The starting design was an antibody Fv whose heavy chain (HC) and light chain (LC) sat against a strand and a neighboring helix of the target, a YCII-related domain-containing protein.

Target sequence: MSRKIKLIWDFRGPASAKTAEHHEIHLKEYIAIEKLPLNITGFSILNDMHATAFMVVTDENMIQVRDALKPHRGEVYEG

Starting design: VH: QVQLQESGAGLVKPSETLSLTCGVAGGSISNYAWSWIRQPPGKGLEWIGEIFYTGITSYNPSLKSRVTISVDTSKSQFSLKLSSVTAADTAVYYCARDRTGLLWTFNFAYWGQGTLVTVSS VL: DIQMTQSPSILSASVGDRVTITCRASQSIGTRLAWYQQKPGKAPTLVIYDASSLQSGVPSRFSGTESGTEFTLTISSLQPDDFATYYCQQSYGYTATFGQGTKLEIK

The predicted pose of the binder on its target:
């Protein structure tokens, strides 16, 4: 089973929540255009000045997506 | 608390391969990213590279052609190999981990004590 | 390559002084900047991460700020324990680069 990696974008400032939500929409579009095998995305509001968006990739696709979309950090995805 | 300990030969001949191991104790090696950093005597710090527990690596571009970092989760260890060494590679070598252990964050909160490797005939 | 230039290289100061050390990135790195303190014979210790976040256990007299590509570490009232070498380090773009260091020594 291919390992899965959660790619994370951080957004800061008063527009962070709205920016994170809009970024997730772009992540879904990218998955569809590139026909990536996983369609797992989301966003989270951590506080009024910080939000994140994420997408999950396989080991095989990680470098391609990282270099194209430039996430800020990564972690293991467990499901 | 996560504890890191470097080990390996302290003397390496020019043109040979420098080989070090970092043992990880007091916490899991799995799910985290791990780094090697060096410091020539009397000089500044140089990041060598990072490995995620899955084997994904990122290397300092200036060293990339000579560096291999690997991880052995069953032994709770990760390692550094630096090929074709010269006197310029004499340094204290540290292993380190980011405060959260996430990929590509590089806020090194945990460090080994460091080990001096001397490149000399 | 992102280069980090620290200034000054050596800073002489007295206990109680307010001191600042600066670090300039060769390009925009957002808030992806850390500060480390290193004493002779010891591994570095993390002081500031994400440009302005204070690491756990670090005294509140330490603070970090940024303006564009210039980052500043400030010690508001220098204590004897603060004499050390300080390094900035960028973490933008999947690699890390340290500045050359600033030695803070007793006047």
């Amino acid at each position: 089973m291919s390992r899965k990696i959660k790619l994370i974008w951080d957004f800061r400032g008063p527009a962070s929540a709205k920016t994170a939500e809009h970024h997730e929409i772009h992540l879904k579009e990218y998955i569809a255009i590139e026909k990536l095998p996983l369609n797992i995305t989301g966003f989270s509001i951590l506080n009024d000045m910080h939000a994140t968006a994420f997408m999950v990739v396989t080991d095989e696709n990680m470098i391609q997506v990282r270099d194209a979309l430039k996430p800020h950090r990564g972690e293991v995805y467990e499901g | 608390q996560v504890q890191l300990q470097e080990s390996g030969a302290g003397l390496v001949k020019p043109s040979e391969t420098l080989s070090l191991t970092c043992g990880v104790a007091g916490g899991s090696i799995s799910n985290y990213a791990w780094s090697w950093i060096r410091q020539p005597p009397g000089k500044g710090l140089e990041w060598i590279g990072e490995i995620f527990y899955t084997g994904i690596t990122s290397y300092n571009p200036s060293l990339k052609s000579r560096v291999t970092i690997s991880v052995d989760t069953s032994k709770s260890q990760f390692s550094l190999k630096l090929s074709s060494v010269t006197a310029a590679d004499t340094a204290v070598y540290y292993c380190a981990r980011d405060r959260t252990g996430l990929l590509w964050t590089f806020n090194f909160a945990y460090w080994g004590q460091g080990t001096l490797v001397t490149v000399s005939s | 390559d992102i280069q980090m230039t620290q200034s000054p290289s050596i800073l002489s100061a007295s206990v109680g002084d307010r001191v600042t050390i600066t670090c300039r990135a060769s390009q925009s790195i957002g808030t992806r900047l850390a500060w480390y303190q290193q004493k002779p014979g010891k591994a570095p210790t993390l002081v500031i991460y994400d440009a302005s976040s204070l690491q756990s256990g670090v005294p509140s007299r330490f603070s970090g700020t940024e303006s564009g590509t210039e980052f500043t570490l400030t010690i508001s009232s220098l204590q004897p324990d603060d004499f050390a070498t300080y390094y900035c380090q960028q973490s933008y773009g999947y690699t890390a680069t340290f500045g050359q260091g600033t030695k803070l020594e007793i006047k």

All structures and binding effects described here were predicted, and none was measured. Residues are numbered sequentially along each chain.

In CDR-H3, HC Leu103 formed a backbone-to-backbone hydrogen bond with target Gly74, while HC Trp104 lay between the target's helix (Met62, Arg66) and strands (Leu7, Arg73, Gly74). CDR-H2 met target Arg3, Met62 and Val76. LC Arg32 and Tyr94 hydrogen-bonded to the target backbone at His72 and Pro71, respectively. This design was the first reference, the standing best against which a variant was judged.

## HC Leu102

Mutating HC leucine 102 to serine was predicted to improve binding. Leucine had packed against target Glu75, whereas serine only grazed Gly74 and Glu75. A small polar side chain may suit this charged surface better than a hydrophobic one. The variant became the reference.

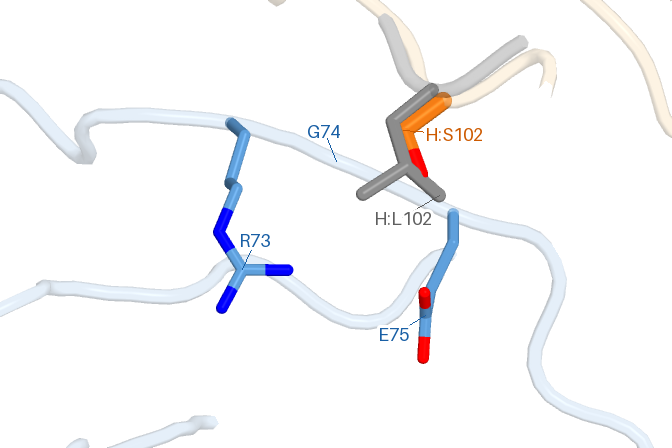
HC leucine 102 (gray) to serine (orange), with target Arg73, Gly74 and Glu75 (blue). Throughout, dashed lines are the polar contacts of just the one model drawn; the text counts only contacts that most of the models share.

## LC Asp50

LC aspartate 50 to alanine was computed to be neutral and was not kept. A salt bridge to target Arg12 disappeared without replacement, suggesting that it contributed little.

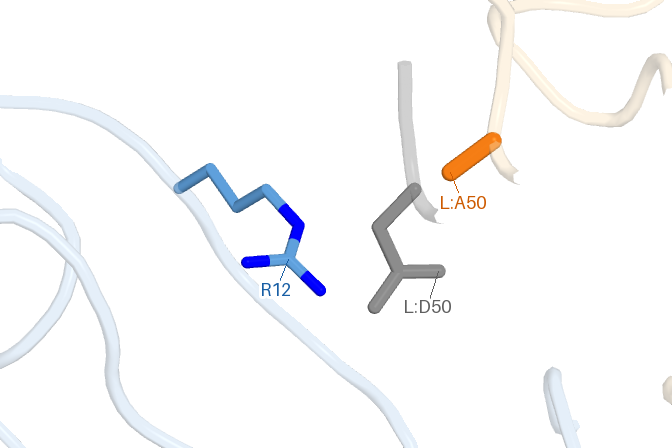
LC aspartate 50 to alanine, beside target Arg12.

## LC Tyr94

For LC tyrosine 94 to leucine, the predicted effect was strongly negative. Tyrosine had rested against target Arg66 and Pro71 and hydrogen-bonded to the Pro71 backbone. Leucine lacks both ring and hydroxyl, and the variant could not be placed reliably on the target.

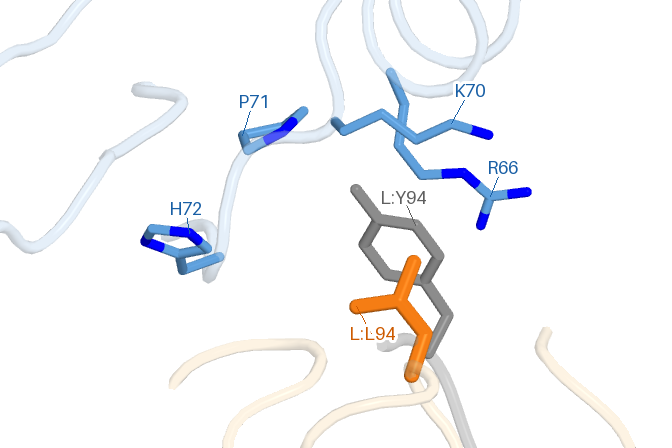
LC tyrosine 94 to leucine, overlaid on the reference pose near target Arg66 and Pro71.

## LC Asp50 and Tyr94

Together, LC aspartate 50 to tyrosine and LC tyrosine 94 to valine were computed to be highly unfavorable. No dependable pose emerged. The mutations removed the side chains that bonded to target Arg12 and Pro71, but this variant could not separate their effects.

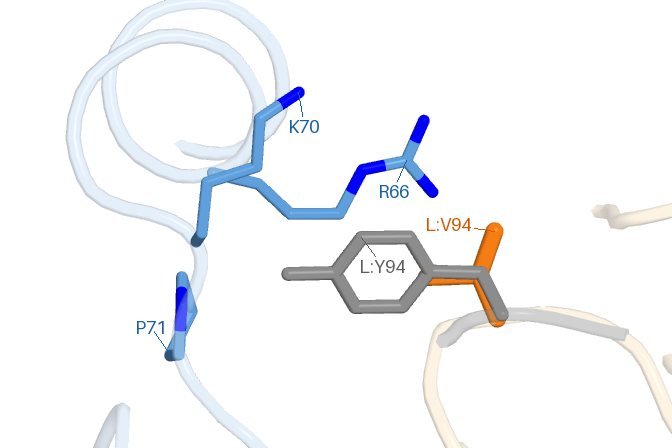
LC tyrosine 94 to valine, overlaid on the reference pose near target Arg66, Lys70 and Pro71.

## HC Tyr53 and Ser102

HC tyrosine 53 to asparagine, with HC serine 102 to lysine, was predicted to impair binding. Asparagine preserved the contact with target Arg3. Lysine formed a salt bridge with target Glu75 but approached Arg73, where repulsion may have offset the gain. Packing also lapsed between HC Thr54 and target Arg3, and between LC Tyr94 and target Pro71. Neither mutation could be blamed individually.

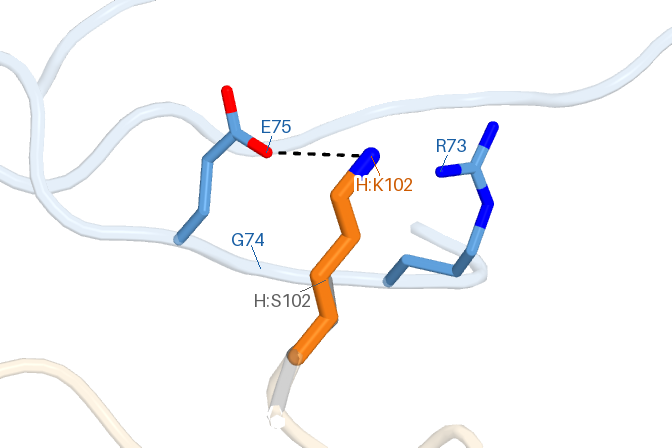
HC serine 102 to lysine, beside target Arg73 and Glu75.

## HC Trp104

Changing HC tryptophan 104 to threonine had a large negative predicted effect. The indole had spanned target Leu7, Met62, Arg66, Arg73 and Gly74. Threonine was probably too small to fill that space, although the variant's pose was too uncertain to interpret.

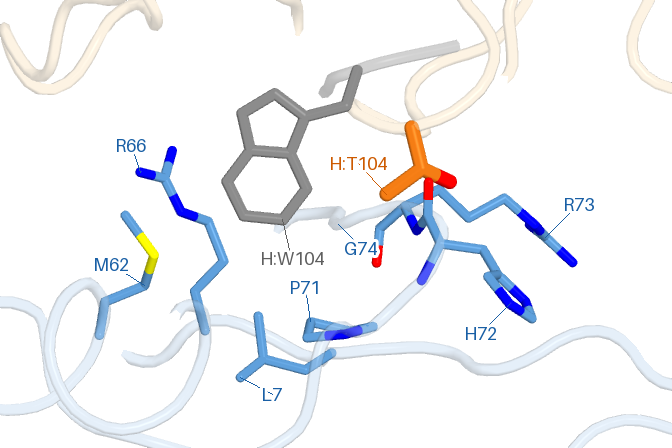
HC tryptophan 104 to threonine, overlaid on the reference pose among target Leu7, Met62, Arg66 and Arg73.

## HC Trp104 again

HC tryptophan 104 to phenylalanine left predicted binding about the same. The smaller ring lost target Leu7 and Gly74 but retained Met62, Arg66 and Arg73, while HC Ile56 gained contact with target Asp59. An aromatic ring bridging helix and strand thus appeared sufficient. The reference kept tryptophan.

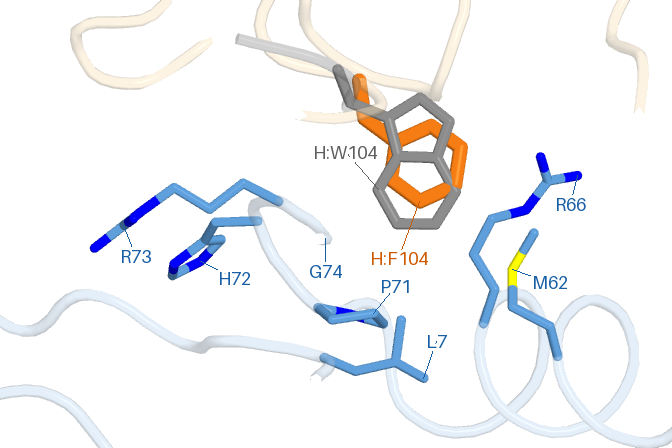
HC tryptophan 104 to phenylalanine, among target Leu7, Met62, Arg66 and Arg73.

## Valine at LC 94

On its own, LC tyrosine 94 to valine was predicted to impair binding severely. Without the tyrosine that engaged target Arg66 and Pro71, no reliable pose was found. This mutation was therefore enough to explain the earlier result of pairing it with LC Tyr50.

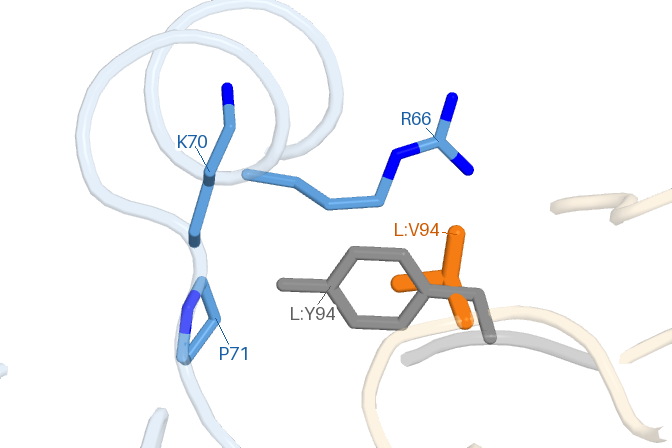
LC tyrosine 94 to valine, near target Arg66, Lys70 and Pro71.

## Methionine at LC 94

LC tyrosine 94 to methionine was computed to be strongly unfavorable. Placement was again uncertain. A longer, flexible hydrophobic side chain apparently could not replace tyrosine's packing against target Arg66 and hydrogen bond to Pro71.

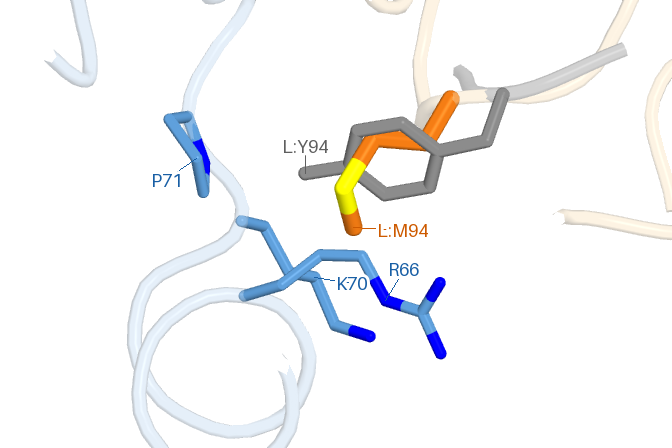
LC tyrosine 94 to methionine, near target Arg66, Lys70 and Pro71.

## HC Leu103 and LC Gly93

The predicted effect of HC leucine 103 to methionine with LC glycine 93 to asparagine was positive. Methionine kept the backbone bond and packing with target Gly74 and also reached Ile5. Neither residue at LC 93 touched the target consistently. The added hydrophobic contact may have helped, as may a less flexible LC loop, but neither mutation was tested alone. Both entered the reference.

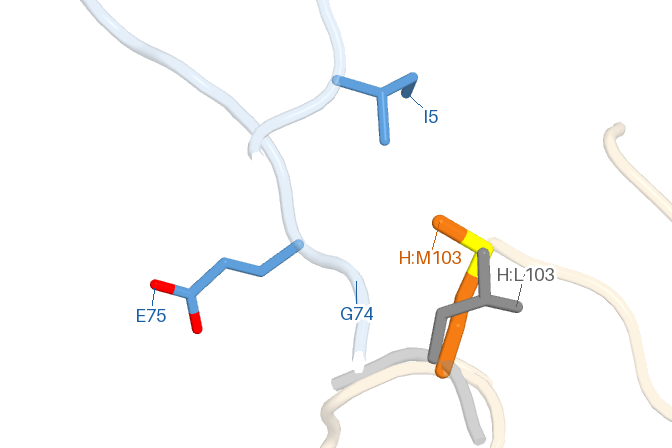
HC leucine 103 to methionine, beside target Ile5, Gly74 and Glu75.

## LC Ser53

LC serine 53 to threonine made no appreciable difference to predicted binding. Neither side chain had a persistent target contact, and serine was retained.

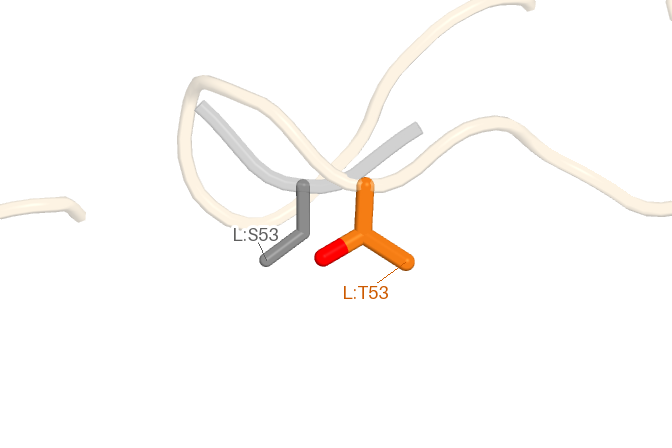
LC serine 53 to threonine, with no target residue nearby.

## HC Ile56 and LC Tyr94

Combining HC isoleucine 56 to valine with LC tyrosine 94 to asparagine was predicted to impair binding greatly. Isoleucine had touched target Ile5 in this reference, whereas valine met Met62. Asparagine only brushed target Arg66 and Pro71 and lacked the bond to the Pro71 backbone. Earlier variants made tyrosine's loss the likelier cause, though it was not isolated here.

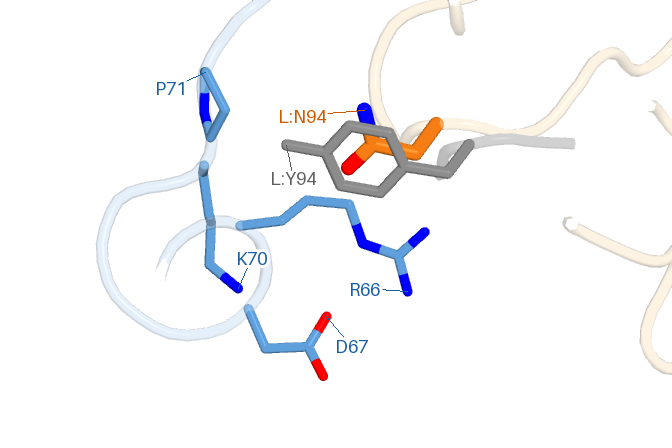
LC tyrosine 94 to asparagine, near target Arg66 and Pro71.

## HC Thr100

HC threonine 100 to aspartate was computed to be favorable. Neither residue held a target contact, but HC Ser102 gained a hydrogen bond to target Arg73. Meanwhile, HC Asn31 and Phe52 lost contact with target Val76, and HC Phe52 also left target Ile5. The benefit was presumably indirect, perhaps through loop shape or charge. This variant became the reference.

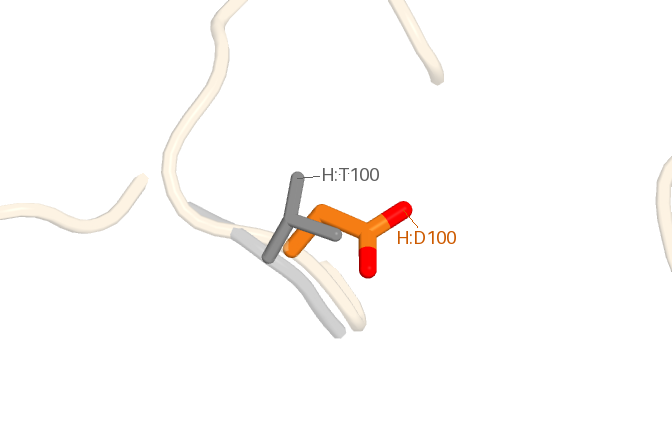
HC threonine 100 to aspartate, with no target residue nearby.

## HC Met103 and LC Asn93

Reverting HC methionine 103 to leucine and LC asparagine 93 to glycine had a strongly negative predicted effect. Contacts at both positions were unchanged, but HC Ser102 lost its packing against target Arg73 and its hydrogen bonds to Arg73 and Glu75. Since methionine no longer touched target Ile5 in the reference, the pair may have mattered mainly by positioning CDR-H3.

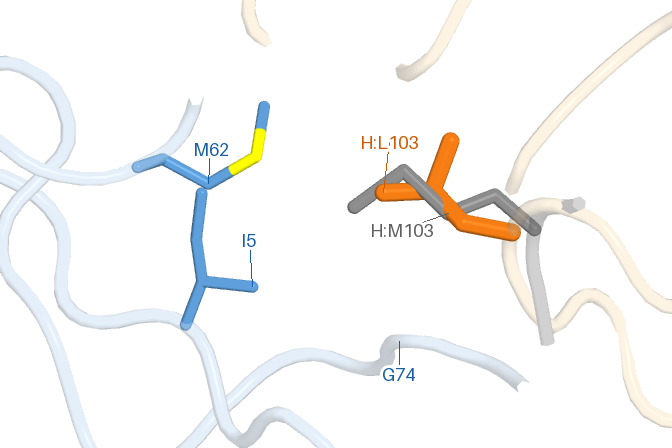
HC methionine 103 to leucine, beside target Ile5, Met62 and Gly74.

## HC Tyr53

The computed effect of HC tyrosine 53 to phenylalanine was neutral. Either ring lay against target Val76, which HC Phe52 now also reached. The hydroxyl seemed dispensable, but the reference stayed unchanged.

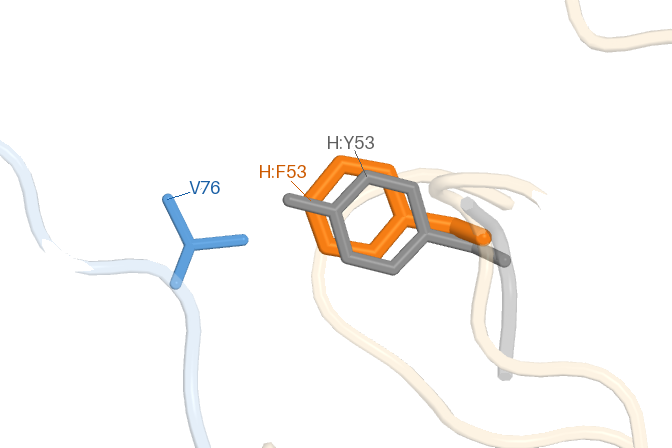
HC tyrosine 53 to phenylalanine, beside target Val76.

## HC Phe52 and Met103

HC phenylalanine 52 to histidine plus HC methionine 103 to asparagine was computed to be very unfavorable. Packing at HC 52 moved from target Glu75 to Gly74, and asparagine met target Arg73 instead of Gly74. The backbone bond with Gly74 passed to HC Ser102, which lost its bonds to target Arg73 and Glu75. The loop appeared to have slipped along the strand, and new contacts from HC Tyr53 to target Glu75 and Val76 did not compensate. Each mutation's share remained unresolved.

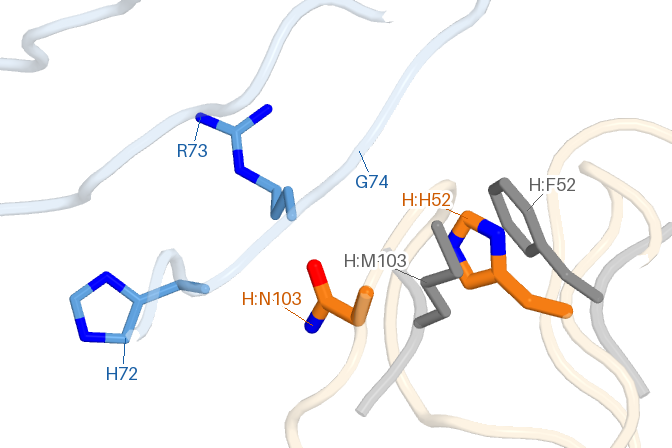
HC methionine 103 to asparagine and phenylalanine 52 to histidine near target His72, Arg73 and Gly74, with the reference overlaid on the new pose.

## Valine at LC 94 revisited

In the updated reference, LC tyrosine 94 to valine was predicted to impair binding sharply. Valine still touched target Arg66 but lost Lys70 and the bond to Pro71. HC Thr54 lost its backbone bond to target Arg3, and HC Ser102 released target Arg73. Added packing by HC Asn31, Phe52 and Trp104 evidently fell short of replacing these contacts.

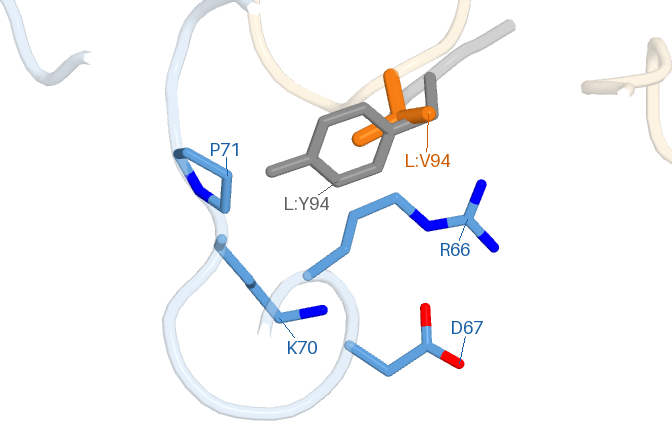
LC tyrosine 94 to valine, near target Arg66, Lys70 and Pro71.

## The final design and the target's preferences

The best design carried HC Asp100, Ser102 and Met103 with LC Asn93, and was predicted to bind far better than the starting design.

Final design: VH: QVQLQESGAGLVKPSETLSLTCGVAGGSISNYAWSWIRQPPGKGLEWIGEIFYTGITSYNPSLKSRVTISVDTSKSQFSLKLSSVTAADTAVYYCARDRDGSMWTFNFAYWGQGTLVTVSS VL: DIQMTQSPSILSASVGDRVTITCRASQSIGTRLAWYQQKPGKAPTLVIYDASSLQSGVPSRFSGTESGTEFTLTISSLQPDDFATYYCQQSYNYTATFGQGTKLEIK

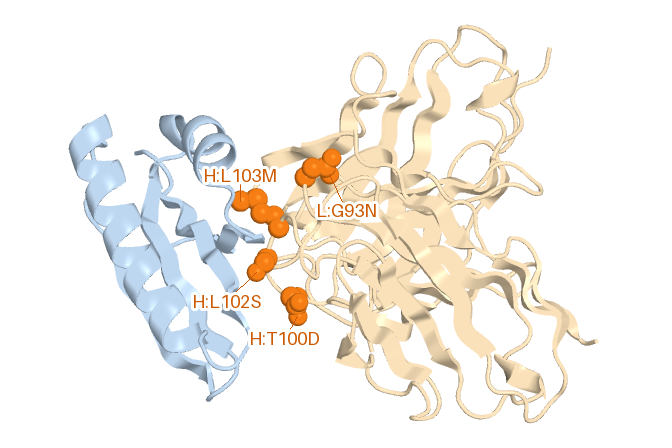
The final complex, with the target pale blue, the binder pale orange and the mutated side chains as orange spheres.

The predictions favored two aromatic anchors. One was tyrosine at LC 94, lying against target Arg66 and bonding to the Pro71 backbone. The other was tryptophan or phenylalanine at HC 104, spanning target Met62, Arg66 and Arg73. Along the strand, they favored a small polar residue at HC 102, able to bond to target Arg73 and Glu75, and backbone pairing of HC Met103 with target Gly74. Methionine was supported only in combination with LC Asn93, while HC Asp100 appeared to help without direct contact.

The LC Asp50 salt bridge and the HC Tyr53 hydroxyl seemed optional. The predictions argued against replacing LC Tyr94, placing a small side chain at HC 104, or making combined mutations that brought positive charge beside target Arg73 or shifted CDR-H3 along the strand.